# An antibody Fv against a HIT domain-containing protein

We begin with an antibody Fv whose heavy and light chains sit together on a patch made mostly of loops. That patch belongs to our target, a HIT domain-containing protein from Alphaproteobacteria. Every structure and binding effect we discuss is predicted by computation, and none is measured in a laboratory.

The target: MPTPTPAYDPNNVFAKILRGEIPAERVCDSKHSFAFYDISPLAPIHVLVIPRGAYTDLHDFLSRASDEEILDFWKLVDKISAEQSLIPSGFRLVSNLGPDGGQEVPHFHVHLLGGRPLGPVLPSNR

The starting design: VH: QVQLQESGPGLVKPSQTLSLTCSFSGFSLTTDGVFVGWIRQPSGKGLEWLAHIFGNDFKSYNPSLKSRLTISKDTSKNQVSLKITSVTAADTAVYFCAHIRIRLNEQTYWGQGTLVTVSS VL: DIQMTQSTSSLSASVGDRVTITCRASQSIKMRLNWYQQKPGKAVKLLIYYADSLQSGVPSRFSGSGSGTDYTLTISSLQQEDFATYFCQQRDGFTFTFGQGTKLEIK

Numbering runs sequentially along each chain, without an antibody numbering scheme. I call the antibody's residues heavy or light; all others are the target's.

The heavy chain covers the target from Gly20 to Arg26. Heavy Phe54 and Phe58 lie against Pro23, while heavy Asp32 and Arg101 form salt bridges with Arg26 and Glu25, respectively. The light chain mainly meets the stretch from Ile39 to Pro44, and CDR-H3 reaches both segments. Each round modifies the best design so far, which I call the reference.

Round 1. We start in CDR-H3 with heavy p.Arg103Lys + p.Leu104Ile. The arginine lies against Glu25 and Tyr37, its backbone hydrogen-bonded to Glu25, and the leucine rests on Pro41. Predicted binding is stronger, and this becomes the reference. The lysine keeps the backbone bond and the Tyr37 contact but no longer packs against Glu25, while the isoleucine stays on Pro41. These contacts do not explain the gain, and we cannot credit either substitution alone.

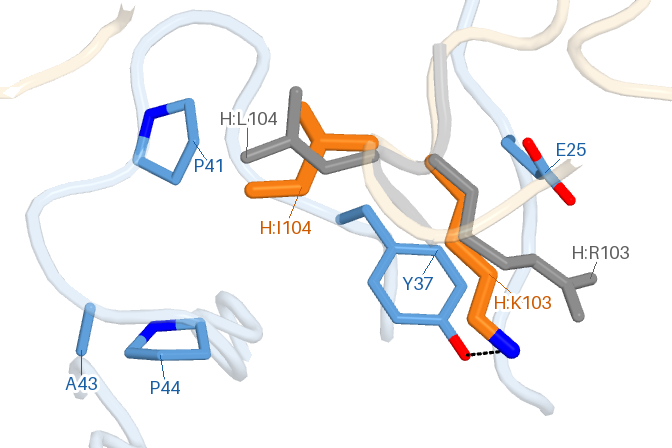
Heavy p.Arg103Lys + p.Leu104Ile near Glu25, Tyr37 and Pro41, with old side chains in gray, new ones in orange and target residues in blue. Throughout, dashed lines are the polar contacts of just the one model drawn; the description keeps to bonds found in a majority of the models.

Round 2. Light p.Asp92Tyr replaces a CDR-L3 aspartate that only grazes Ser40. The calculation disfavors it. The tyrosine finds no lasting partner. Heavy Phe35 gains contact with Pro23, but the Arg26 salt bridge, the backbone bond from heavy Lys103 to Glu25 and the packing of light Arg32 against Pro41 all disappear. The larger side chain may shift how the whole antibody sits.

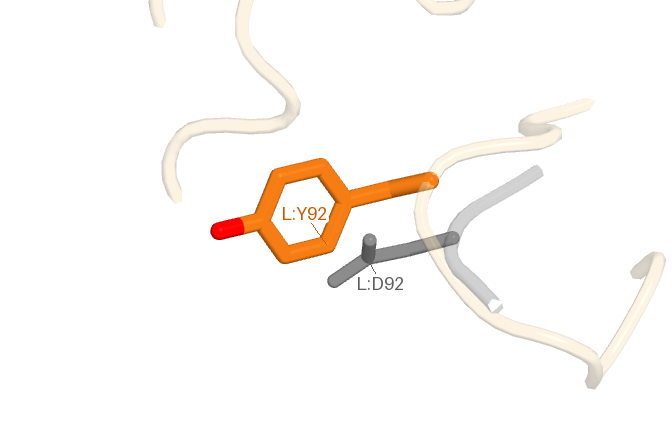
Light p.Asp92Tyr, with the old binder laid onto the new pose and no target residue near enough to draw.

Round 3. Next door, light p.Gly93Tyr puts a ring on a glycine whose backbone hydrogen-bonds to Ser40. Predicted binding is much weaker. The variant has no reliably modelled pose, so we cannot read its contacts. Perhaps the loop needs glycine's small size or backbone freedom to approach the target comfortably.

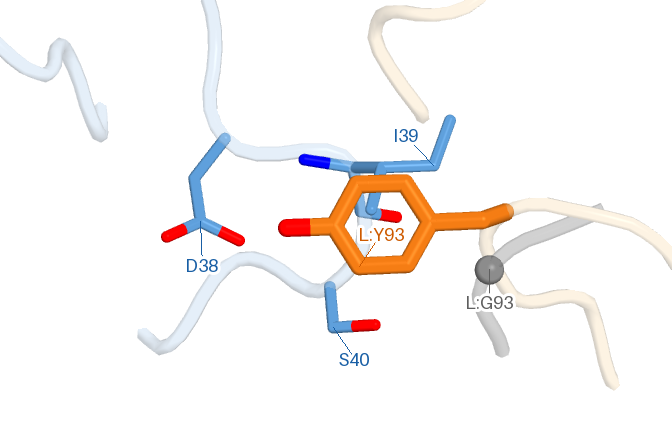
Light p.Gly93Tyr laid onto the earlier design's pose, beside Asp38, Ile39 and Ser40.

Round 4. Back in CDR-H3, heavy p.Ile102Thr changes a residue nestled against Ala24, Glu25 and Ile39. This is predicted to diminish binding. Threonine still reaches Glu25 and Ile39 but loses Ala24. It branches much as isoleucine does, yet is smaller and more polar, so it probably fills the space between the target's segments less well.

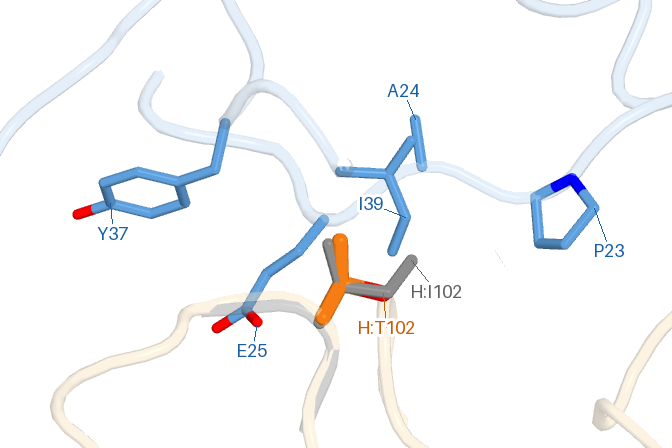
Heavy p.Ile102Thr among Pro23, Ala24, Glu25, Tyr37 and Ile39.

Round 5. Now consider light p.Arg32Asn in CDR-L1. In the reference, the arginine lies along Ser40 and Pro41 and hydrogen-bonds to the backbone of each. The substitution is favored by the calculation, and we carry it forward. Asparagine lets go of Ser40 but keeps its packing and hydrogen bond with Pro41. Nearby, heavy Ile104 gains Pro44, and light Tyr50 stops packing against Leu42. A short, neutral amide may serve this backbone while letting neighboring side chains settle better.

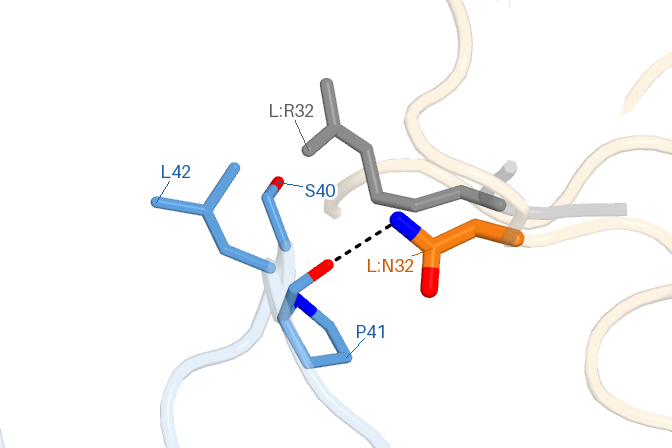
Light p.Arg32Asn beside Ser40, Pro41 and Leu42.

Round 6. Here both chains change: heavy p.Gly33Ala + light p.Phe94Arg. The glycine, in CDR-H1, just brushes Ala24 and Glu25; the phenylalanine, in CDR-L3, covers Ile22, Pro23 and Ile39. The calculation strongly disfavors the pair, and no trustworthy pose emerges. Putting a charge on that hydrophobic patch is a plausible cause, but the added methyl group could also matter, and we cannot separate the effects.

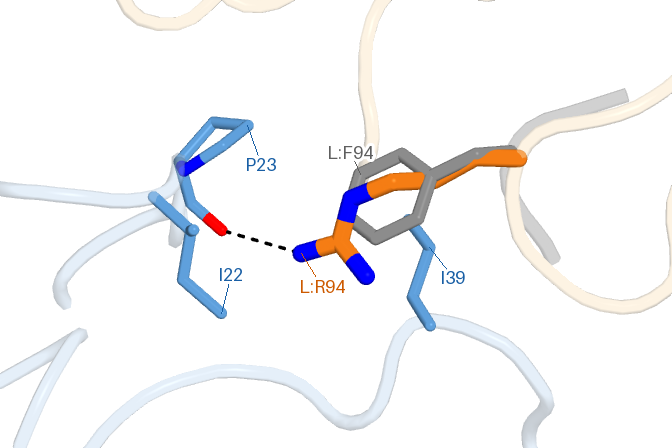
Light p.Phe94Arg with Ile22, Pro23 and Ile39.

Round 7. We meet light p.Gly93Tyr again, now on the reference carrying light Asn32. Here the glycine's backbone hydrogen-bonds to Ser40 and to the backbone of Ile39. Binding is predicted to be weaker. The tyrosine keeps the Ser40 bond and leans on Ile39, but the backbone pairing is gone. Light Tyr50 regains Leu42, whereas heavy Asn56 loses Pro23, heavy Ile104 loses Pro44 and light Asp92 loses a hydrogen bond to Ser40. The ring can apparently be accommodated, though at a cost to the surrounding fit.

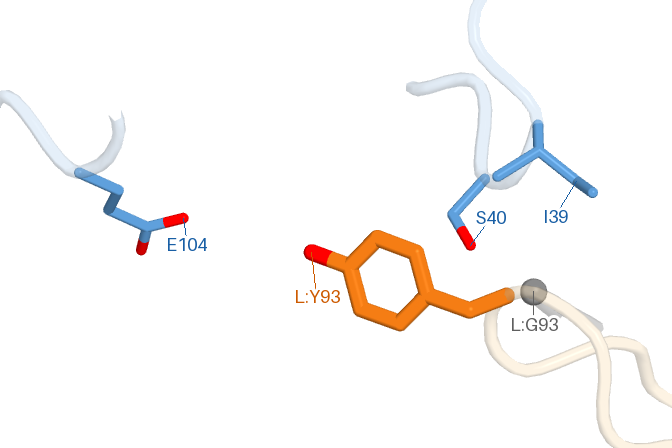
Light p.Gly93Tyr near the target's Ile39, Ser40 and Glu104.

Round 8. Moving to CDR-H2, we have heavy p.Asn56Val. The asparagine hydrogen-bonds to the backbone of Gly20 and touches Pro23. Valine is predicted to diminish binding. It makes no stable contact, the Arg26 salt bridge breaks, heavy Phe58 loses Ile22 and heavy Ile102 loses Ala24. On the other side, light Lys30 gains a hydrogen bond to Ser40 and light Tyr50 packs against Leu42. A branched, nonpolar residue here may nudge the heavy chain out of place.

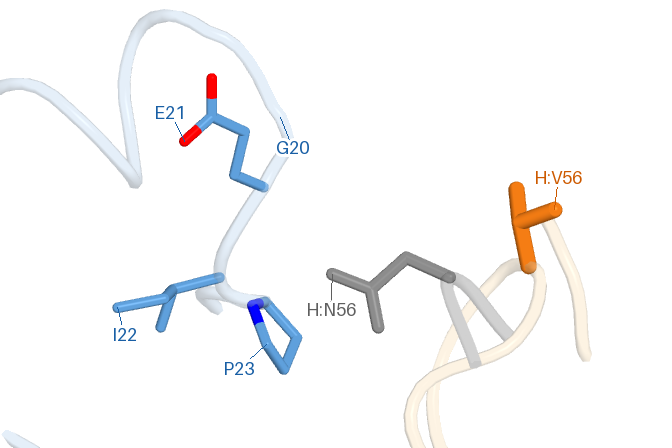
Heavy p.Asn56Val alongside the target loop from Gly20 to Pro23.

Round 9. Heavy p.Ile100Leu alters a CDR-H3 residue that has no persistent contact with the target. It is predicted to boost binding, giving us a new reference. Leucine makes no persistent contact either, and heavy Asn56 slips off Pro23. The contacts offer no explanation; an effect on the shape of CDR-H3 is one possibility.

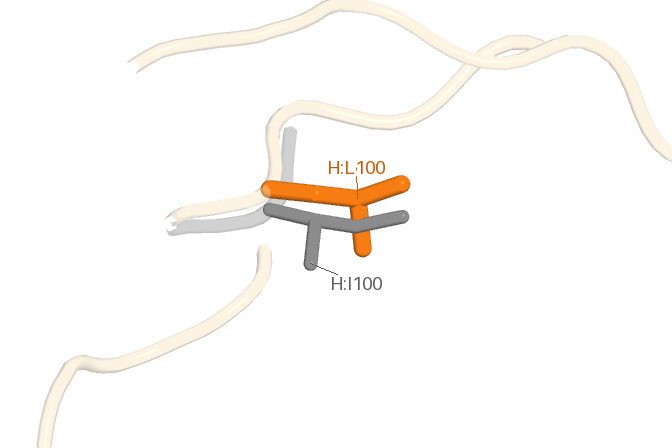
Heavy p.Ile100Leu, with no target residue close enough to be shown.

Round 10. With light p.Gly93Phe we return to the CDR-L3 glycine, which in this reference only skims Ile39 and Ser40. Predicted binding is far weaker. The phenylalanine scarcely reaches Ile39. Heavy Ile102 picks up Pro23, but light Asn32 loses its bond to Pro41, and light Tyr50 loses both its bond and its packing with Ala43. As with tyrosine, a ring here seems to disturb the surrounding interface.

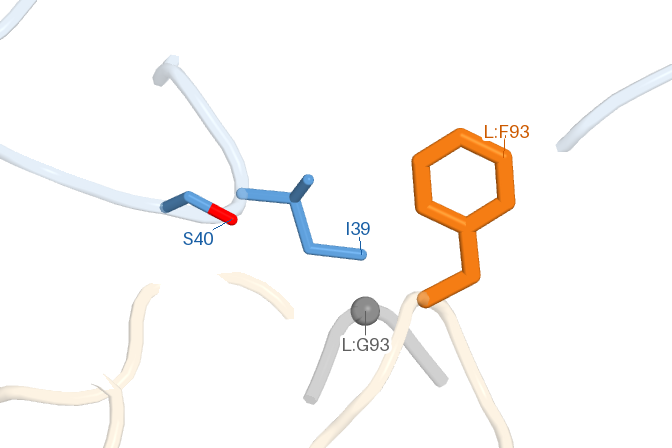
Light p.Gly93Phe next to Ile39 and Ser40.

Round 11. Heavy p.Phe58Thr replaces the CDR-H2 ring that spans Ile22 and Pro23. This substitution is disfavored by the calculation. Threonine reaches only Pro23, and light Phe94 also loses Ile22. The likely cost is poorer coverage of that hydrophobic side chain.

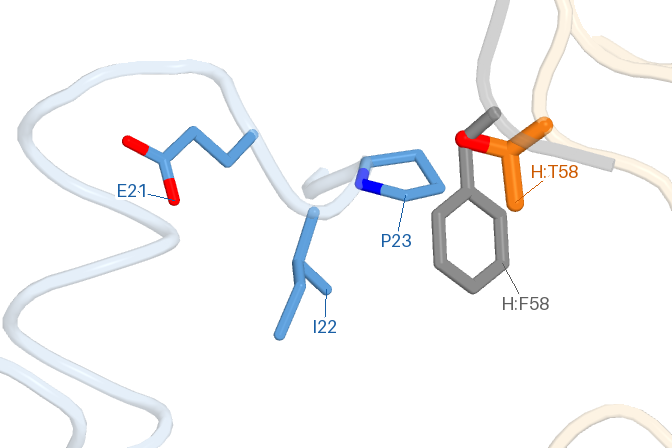
Heavy p.Phe58Thr facing Glu21, Ile22 and Pro23.

Round 12. In heavy p.Asn56Ser, we exchange the asparagine that hydrogen-bonds to the Gly20 backbone. Predicted binding is essentially unchanged, and the reference keeps asparagine. Serine makes only glancing contact with Gly20 and Pro23, so the hydrogen bond appears dispensable. That suggests valine's trouble lies in its shape or nonpolar character more than in the missing bond.

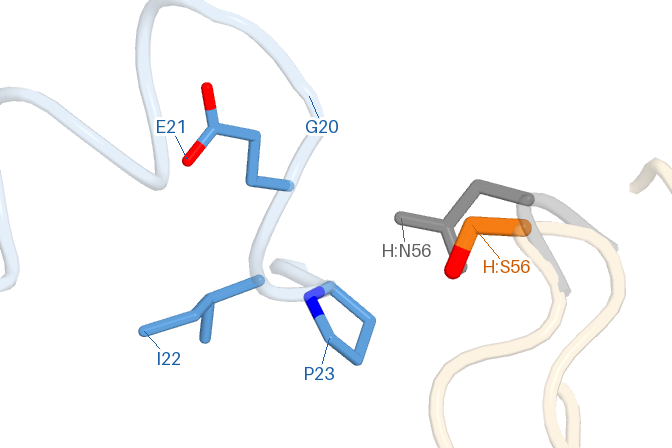
Heavy p.Asn56Ser beside Gly20, Glu21, Ile22 and Pro23.

Round 13. Heavy p.Lys103Arg + p.Ile104Leu restores the starting residues at these positions. The lysine contacts Tyr37 and bonds through its backbone to Glu25; the isoleucine touches Pro41 and Pro44. The reversal gives weaker predicted binding. Arginine keeps the lysine's contacts and adds packing and a salt bridge with Glu25, plus a hydrogen bond to Tyr37. Leucine holds Pro41 but loses Pro44. That loss may matter, or the new polar contacts may not repay the cost of shedding water. Because the substitutions come together, we cannot tell.

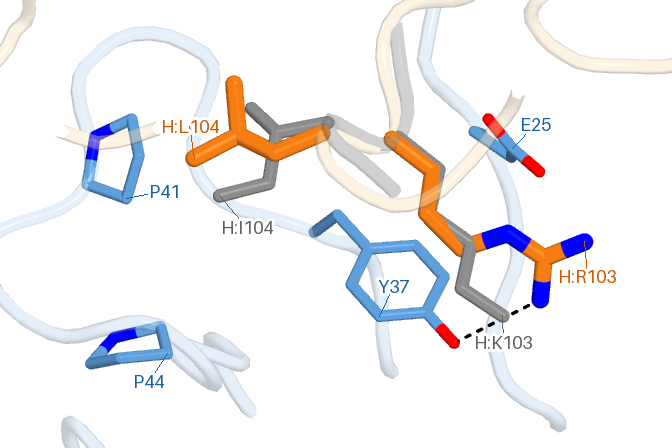
Heavy p.Lys103Arg + p.Ile104Leu with Glu25, Tyr37, Pro41 and Pro44.

Round 14. Heavy p.Phe58Val puts a small hydrophobic residue in place of the ring over Ile22 and Pro23. The calculation disfavors it. Like threonine, valine keeps Pro23 and misses Ile22. Since polar and nonpolar replacements both fall short, reach is probably what phenylalanine supplies.

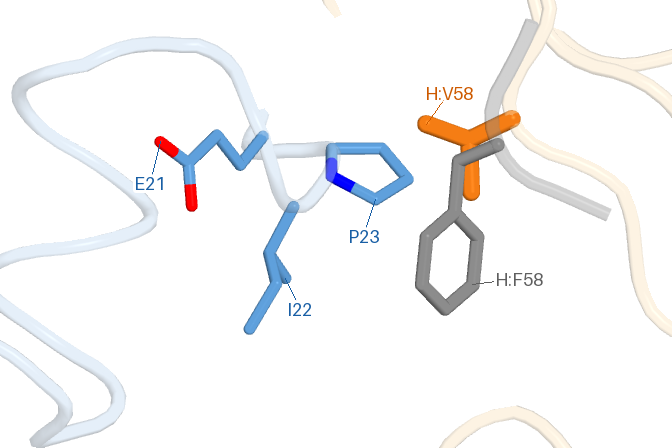
Heavy p.Phe58Val near Glu21, Ile22 and Pro23.

Our best design is therefore the reference from round 9, carrying heavy p.Ile100Leu + p.Arg103Lys + p.Leu104Ile and light p.Arg32Asn. Its predicted binding is much stronger than the starting design's. Its interface is modelled with confidence and also includes a salt bridge from light Asp52 to the target's Arg116.

The final design: VH: QVQLQESGPGLVKPSQTLSLTCSFSGFSLTTDGVFVGWIRQPSGKGLEWLAHIFGNDFKSYNPSLKSRLTISKDTSKNQVSLKITSVTAADTAVYFCAHLRIKINEQTYWGQGTLVTVSS VL: DIQMTQSTSSLSASVGDRVTITCRASQSIKMNLNWYQQKPGKAVKLLIYYADSLQSGVPSRFSGSGSGTDYTLTISSLQQEDFATYFCQQRDGFTFTFGQGTKLEIK

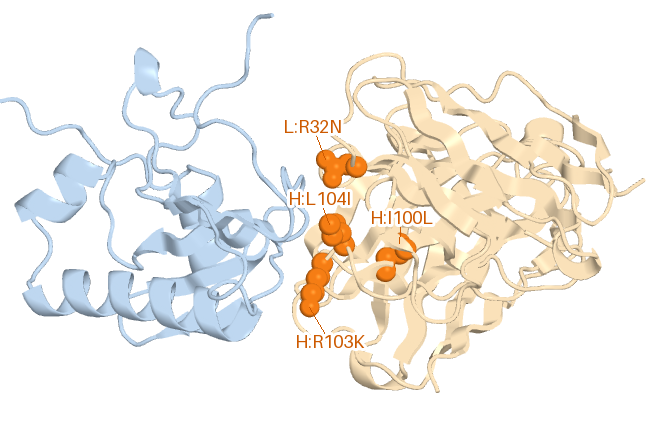
The whole final complex, with the target in pale blue, the binder in pale orange and side chains that differ from the start as orange spheres.

So what does this target want? The predictions favor generous hydrophobic coverage of Ile22, Pro23, Ala24 and Ile39, with a large ring at heavy 58 and isoleucine at heavy 102. Heavy Phe54 and light Phe94 share that job, although neither is tested alone. Around them, the model retains salt bridges from heavy Asp32 and Arg101, and hydrogen bonds from light Tyr50 to the target's backbone, all at positions left unvaried.

In CDR-H3, the calculation prefers leucine at heavy 100, and lysine with isoleucine as a pair at heavy 103 and 104. It favors asparagine over arginine at light 32, facing Pro41, and accepts a small polar residue, asparagine or serine, at heavy 56. The predictions argue against valine at heavy 56, against shrinking heavy 58 or 102 and, more tentatively, against a charge at light 94. They also disfavor tyrosine at light 92 and, most consistently, aromatic rings in place of light Gly93.